Student: The target is a DinB family protein from Verrucomicrobiota: MNLLRANCELLRQGIQLLSRHDQRTFTASDPASYGSGIGAHLRHVLDHYRSFLDGMEKGMIDYDDRDRDTAEEKDRDVALASLSEIAGRLESTELDVGASVRVKVCASTVGEDLKSISSFGRELQFLVSHTVHHYALIAIASRMQGIHPDESFGVAPSTLKYLNTVRG

The starting nanobody, numbered sequentially along its chain, is: EVQLVESGGGLVQPGGSLRLSCAASGFLLEEYVNSWVRQAPGKGLEWIGHINELSVKTFNPSLKSLVTISRDNSKNTLYLQMNSLRAEDTATYYCATSDEAAEIGELEYWGQGTTVTVSS

Every structure and binding outcome here comes from prediction, with nothing measured.

The first trial makes p.Asn52Leu and p.Val56Leu in the binder's CDR2. What happens?

Tutor: Asn52 hydrogen-bonds to the backbone of target Met56, while Val56 rests against target Met56, Leu95 and Phe120. The pair is expected to hurt badly, and no reliable pose emerges. A lost hydrogen bond or crowding by the larger leucine at 56 could be responsible.

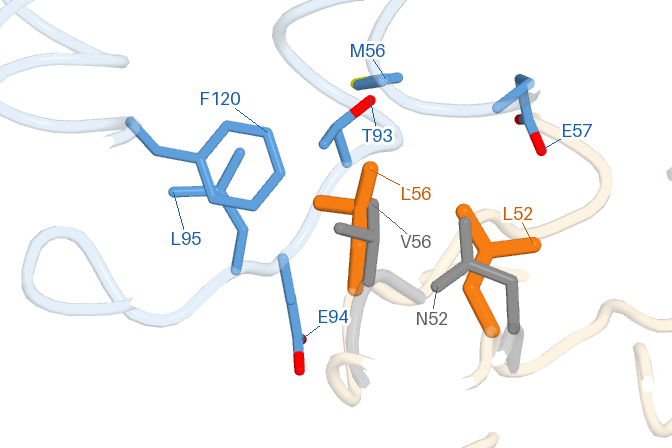
Substitutions p.Asn52Leu and p.Val56Leu are overlaid on the earlier pose, with old side chains gray, new ones orange, and target residues including Met56, Leu95 and Phe120 blue. Each close-up shows one of several predicted models, with close polar atoms joined by dashes; a bond that most other predictions lack is treated as absent in the text.

Student: What about p.Val56Tyr with p.Phe59Asn?

Tutor: Val56 sits on that hydrophobic patch. Phe59, also in CDR2, pairs its backbone with target Ser92 and leans on target Glu94. This is expected to hurt greatly, so the start remains the incumbent, our best design so far. The binder's placement becomes uncertain; tyrosine may be too bulky, though neither substitution is isolated here.

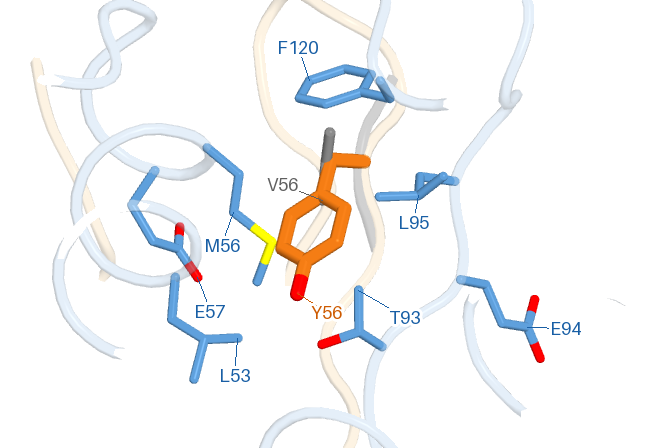
Substitution p.Val56Tyr is overlaid on the earlier pose near target Met56, Leu95 and Phe120.

Student: And p.Glu30Ser in CDR1, with p.His50Arg and p.Glu53Gln in CDR2?

Tutor: His50 hydrogen-bonds to target Glu57, and neither binder glutamate has a steady contact. The set is expected to help and becomes the incumbent. Arg50 forms a salt bridge with Glu57, while Ser30 and Gln53 stay unengaged. Both that bridge and shedding negative charge could suit this acidic site.

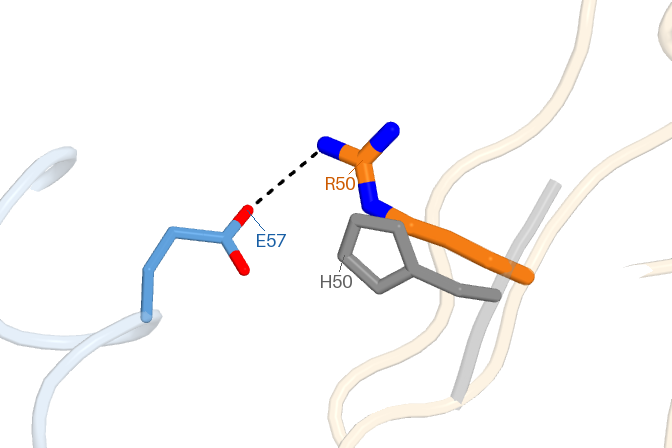
Substitution p.His50Arg is shown beside target Glu57.

Student: How does p.Leu54Val fare alone?

Tutor: Leu54 in CDR2 only grazes target Met56, Gly59 and Phe120. Even so, the substitution is expected to hurt severely, leaving no dependable pose. Such light contacts don't explain it, although valine's branching near the backbone might disturb the loop.

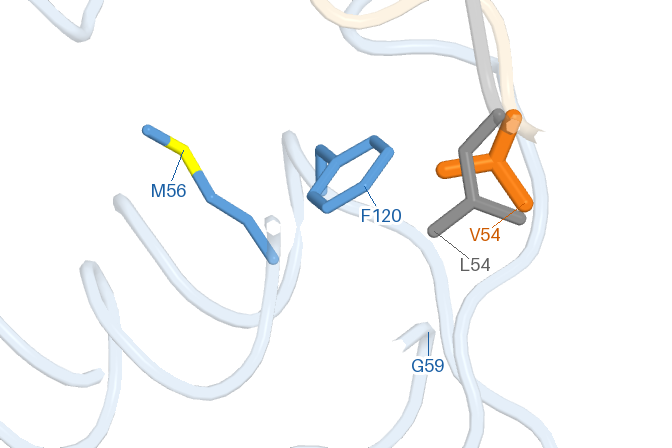
Substitution p.Leu54Val appears with target Met56, Gly59 and Phe120.

Student: Suppose the binder takes p.Asn52Val and p.Val56Lys.

Tutor: Asn52 bonds to the target's Met56 backbone, and Val56 covers the hydrophobic patch. Replacing them is expected to hurt. The binder adopts another pose, where Lys56 makes a salt bridge with target Glu57 and Val52 merely brushes target Met56, Glu57 and Lys58. A charged side chain probably suits the patch poorly.

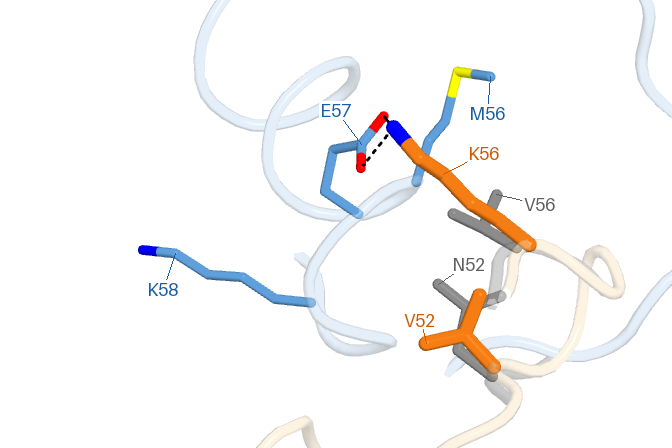
Substitutions p.Asn52Val and p.Val56Lys appear near target Met56, Glu57 and Lys58, with the old binder overlaid on the new pose.

Student: What does p.Thr58Ile do?

Tutor: In the incumbent, CDR2's Thr58 lightly touches target Glu57 and Ser92. Isoleucine is expected to help and is carried forward. It settles against target Thr93, while binder Asn52 gains a hydrogen bond to the target's Glu57 backbone and binder Leu54 meets target Phe120 more fully. The larger nonpolar side chain seems to seat the whole loop better.

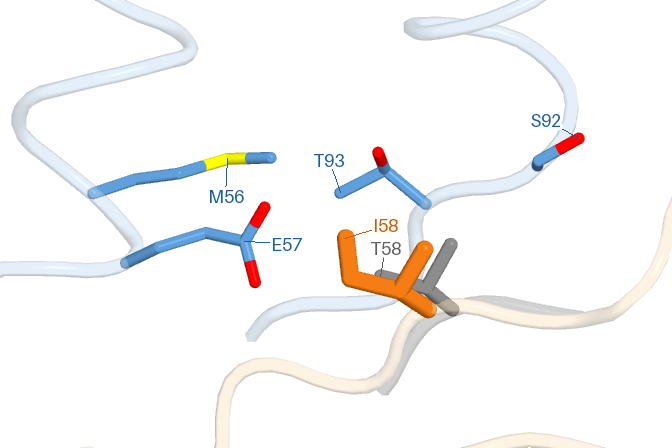
Substitution p.Thr58Ile is shown among target Met56, Glu57, Ser92 and Thr93.

Student: How about p.Asn52Pro, p.Leu54Val and p.Ser55Phe together?

Tutor: Asn52 now bonds to the backbones of target Met56 and Glu57, Leu54 lies against target Gly59 and Phe120, and Ser55 skims target Glu94 and Leu95. The trial is expected to hurt heavily and yields no trustworthy pose. Valine at 54 might suffice, given its result alone, and proline also removes a hydrogen-bond donor.

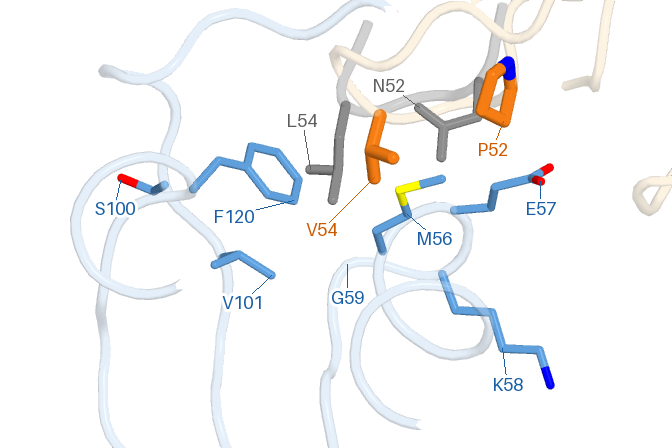
Substitutions p.Asn52Pro and p.Leu54Val appear near target Met56, Glu57, Gly59 and Phe120.

Student: And p.Phe59Asn by itself?

Tutor: Phe59 has its backbone bond to target Ser92 and its packing against target Glu94. Asparagine is expected to hurt a great deal. Yet it keeps the backbone bond and hydrogen-bonds to Glu94, while binder framework residue Lys64 gains a bond to the target's Glu91 backbone. Polar contacts must compete with water, and these apparently cannot replace the ring's packing.

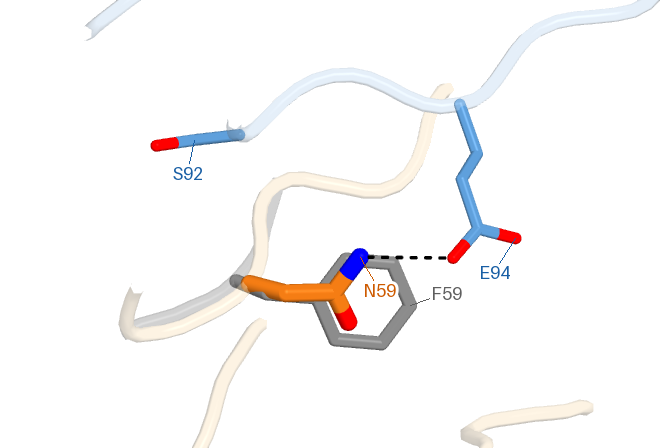
Substitution p.Phe59Asn is shown with target Ser92 and Glu94.

Student: What follows from p.Arg50Asn?

Tutor: Arg50 holds the salt bridge to target Glu57, and replacing it this way is expected to hurt. Asn50 finds no steady partner, binder Asn52 loses its bond to the Glu57 backbone, and binder Leu54 loses its packing against target Phe120. Asparagine is probably too short to secure this part of the loop.

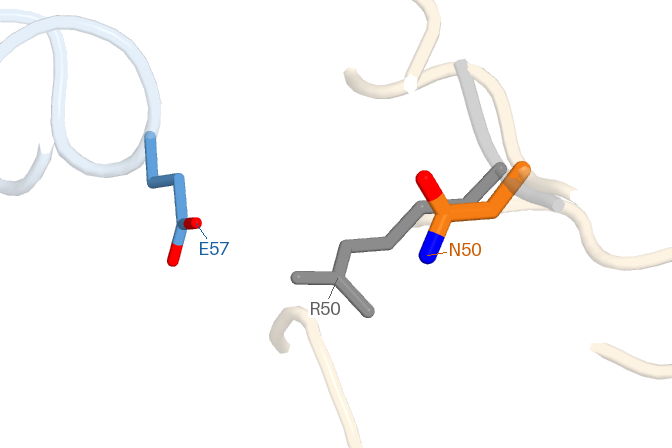
Substitution p.Arg50Asn is shown beside target Glu57.

Student: Does p.Lys57Asn in CDR2 make a difference?

Tutor: Binder Lys57 lies along target Glu94, and their backbones share a hydrogen bond. The substitution is expected to hurt sharply, with no convincing pose. Asparagine could in principle make the same backbone bond, so lysine's length or positive charge likely matters.

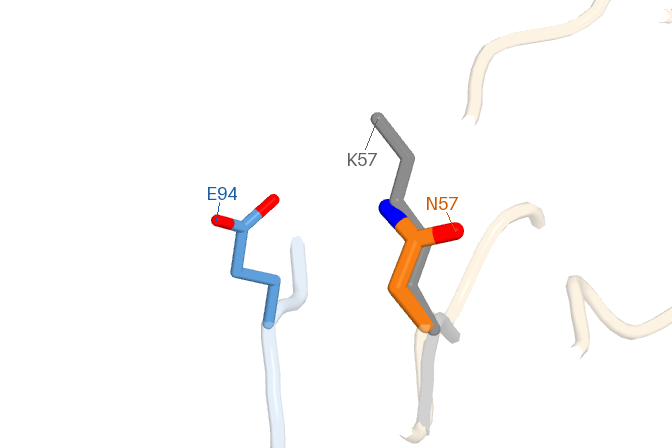
Substitution p.Lys57Asn is overlaid on the earlier pose beside target Glu94.

Student: What of p.Ser55Thr, p.Lys57Gly and p.Phe59Gln?

Tutor: Ser55 brushes target Glu94 and Leu95. Lys57 and Phe59 both lean on Glu94 and make backbone bonds with the target. The combination is expected to hurt badly, and the binder cannot be placed reliably. Losing both side chains around Glu94 is a plausible cause, and glycine may loosen the backbone.

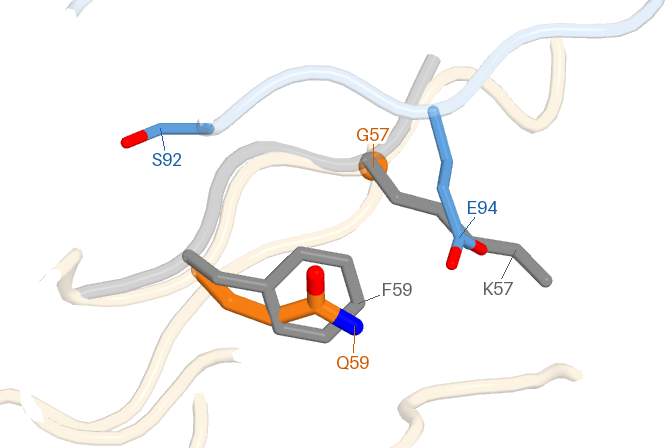
Substitutions p.Lys57Gly and p.Phe59Gln are overlaid on the earlier pose near target Ser92 and Glu94.

Student: Take p.Ile58Thr and p.Phe59Tyr, with p.Ala101Pro in CDR3.

Tutor: Ile58 rests on target Thr93, Phe59 engages target Ser92 and Glu94, and Ala101 just reaches target Glu57. Together the substitutions are expected to hurt greatly. Tyr59 keeps the backbone bond and hydrogen-bonds to Glu94, and Pro101 presses on Glu57, but Thr58 only grazes Glu57 and Ser92. Giving up isoleucine probably accounts for part of the loss.

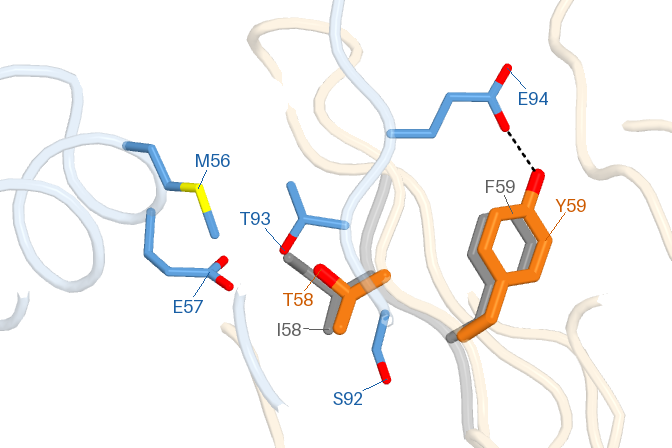
Substitutions p.Ile58Thr and p.Phe59Tyr appear with target Glu57, Ser92, Thr93 and Glu94.

Student: How do p.Arg50Ala, p.Asn52Met and p.Ala101Leu fare?

Tutor: All three old residues meet target Glu57: Arg50 by a salt bridge, Ala101 faintly, and Asn52 by bonding to its backbone and that of target Met56. This trial is expected to hurt severely. No clear pose remains, perhaps because nonpolar replacements leave the glutamate without polar partners.

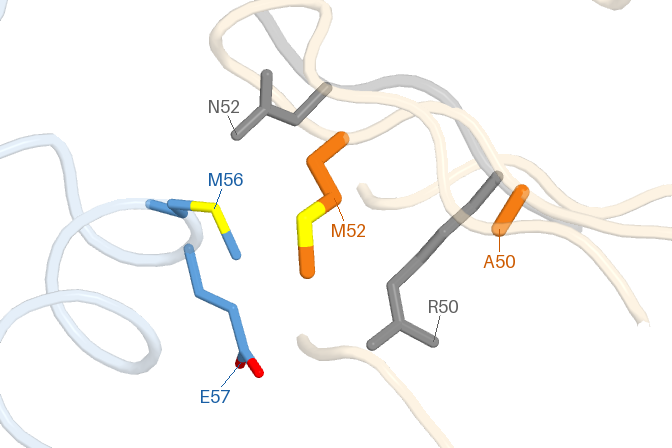
Substitutions p.Arg50Ala and p.Asn52Met are shown with target Met56 and Glu57.

Student: And p.Asn52Gln with p.Ile58Asn?

Tutor: Asn52 bonds to the target backbone at Met56 and Glu57, and Ile58 contacts target Thr93. The pair is expected to hurt heavily, and the pose is unresolved. Glutamine may hold its amide too far out, while asparagine at 58 gives up nonpolar surface.

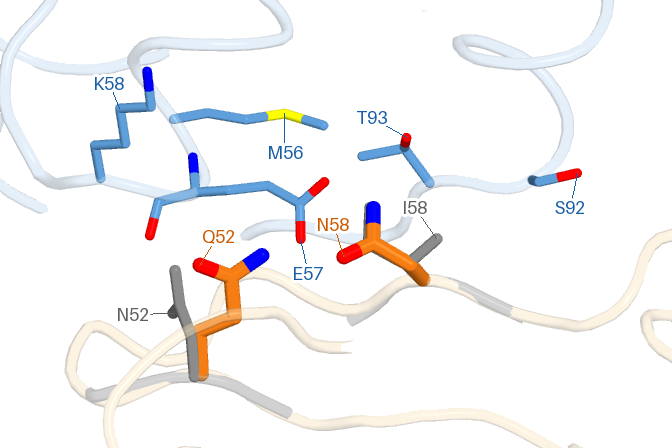
Substitutions p.Asn52Gln and p.Ile58Asn are overlaid on the earlier pose near target Met56, Glu57 and Thr93.

Student: What happens with p.Tyr32Arg in CDR1 and p.Arg50His?

Tutor: Tyr32 has no steady contact, and Arg50 pairs with target Glu57. This combination is expected to help, making it the incumbent. His50 both hydrogen-bonds to Glu57 and nestles against it, and binder Asn52 shifts a bond from that glutamate's backbone to its side chain. Arg32 makes no steady contact, but may preserve long-range attraction to the acidic site. Neither substitution can be credited alone.

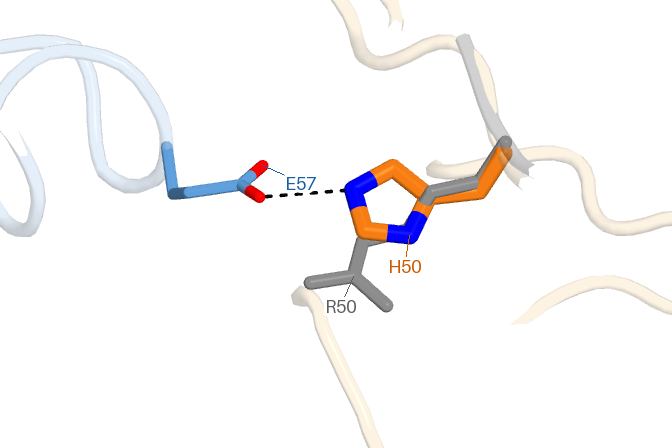
Substitution p.Arg50His is shown beside target Glu57.

Student: Consider p.Asn52His, p.Leu54Ile and p.Phe59His.

Tutor: Asn52 bonds to target Met56 and Glu57, Leu54 sits against target Phe120, and Phe59 meets target Ser92 and Glu94. Changing all three is expected to hurt badly and gives no credible pose. Their replacements may simply be the wrong shapes, but the effects cannot be separated.

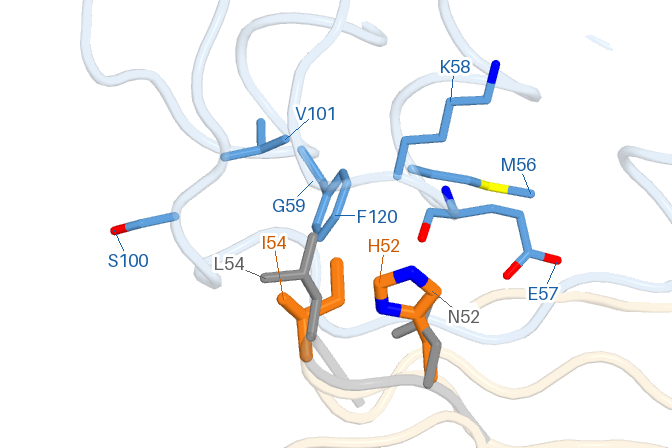
Substitutions p.Asn52His and p.Leu54Ile are overlaid on the earlier pose near target Met56, Glu57 and Phe120.

Student: What about p.Ile58Leu and p.Phe59Trp?

Tutor: Ile58 now touches target Met56 and Thr93, while Phe59 still engages target Ser92 and Glu94. The pair is expected to hurt. Leu58 contacts Ser92 instead, and Trp59 keeps the old contacts while also leaning on Ser92. Binder Lys64 trades its Ser92 packing for a bond to the target's Glu91 backbone. Both replacements are hydrophobic, which suggests that shape matters too.

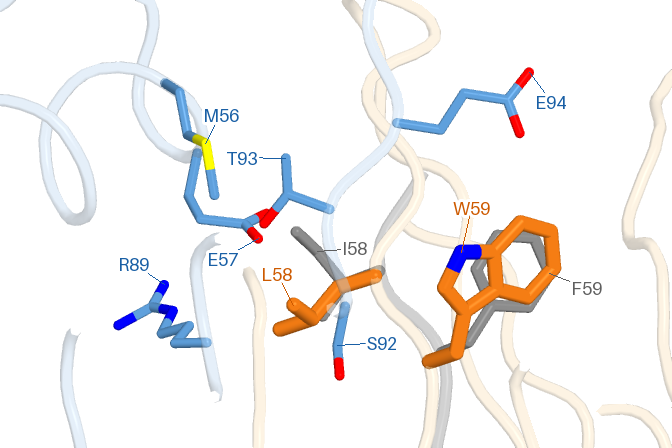
Substitutions p.Ile58Leu and p.Phe59Trp appear among target Met56, Ser92, Thr93 and Glu94.

Student: And p.Gln53His, p.Leu54Tyr and p.Phe59His?

Tutor: Gln53 has no steady partner, Leu54 rests on target Phe120, and Phe59 meets target Ser92 and Glu94. These are expected to hurt greatly. His53 stays unengaged, while Tyr54 moves onto target Glu57, Lys58 and Gly59, bonding to the Lys58 backbone. His59 keeps only the backbone bond. Binder Ile58 gains contact with Ser92, but binder Lys64 loses its packing there and on target Glu91. The new contacts seemingly fail to repay the lost packing.

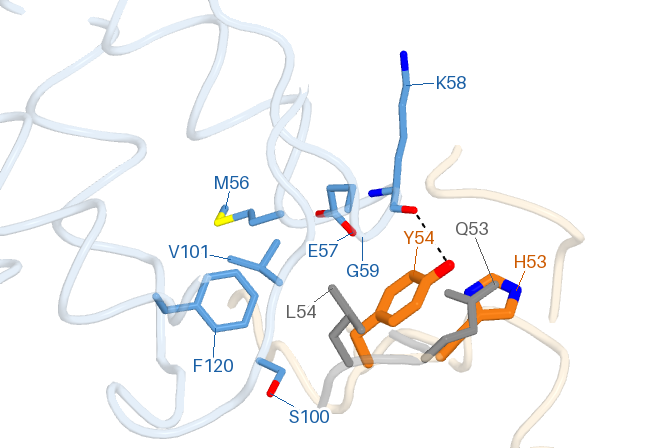
Substitutions p.Gln53His and p.Leu54Tyr appear near target Glu57, Lys58, Gly59 and Phe120.

Student: Which design is best overall?

Tutor: The incumbent carrying p.Glu30Ser, p.Tyr32Arg, p.Glu53Gln and p.Thr58Ile, with His50 restored. Relative to the start, that set is expected to help greatly, and its interface is confidently predicted. Its sequence is: EVQLVESGGGLVQPGGSLRLSCAASGFLLSERVNSWVRQAPGKGLEWIGHINQLSVKIFNPSLKSLVTISRDNSKNTLYLQMNSLRAEDTATYYCATSDEAAEIGELEYWGQGTTVTVSS

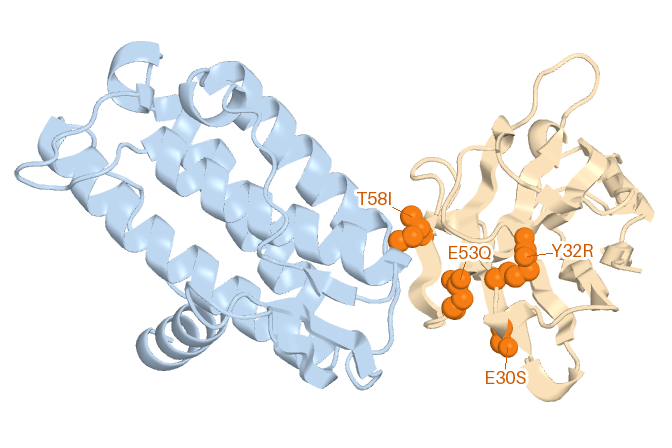
The whole final complex shows the target in pale blue and the binder in pale orange, with side chains that differ from the start as orange spheres.

Student: So what does this target want from a binder?

Tutor: The predictions favor an interface carried by CDR2. Target Glu57 wants polar partners that reach it: histidine or arginine at binder position 50, and asparagine at 52, which also bonds to the target's Met56 backbone. Binder Leu54, Val56 and Ile58 supply fitted nonpolar side chains for target Met56, Thr93, Leu95 and Phe120. Binder Lys57 and Phe59 pair with the target backbone and lay a long positive side chain and a plain aromatic ring against target Glu94. Binder Lys64 adds a salt bridge there, and Ala101 rests on target Glu57.

Less negative charge on the binder also appears favorable, though it is never tested apart from a change at 50. The predictions disfavor asparagine at 50, 57 or 59 and valine at 54. Less certainly, since those substitutions come in groups, they disfavor bulk or charge at 56 and replacing Asn52. Above all, they favor keeping close packing over trading it for extra hydrogen bonds.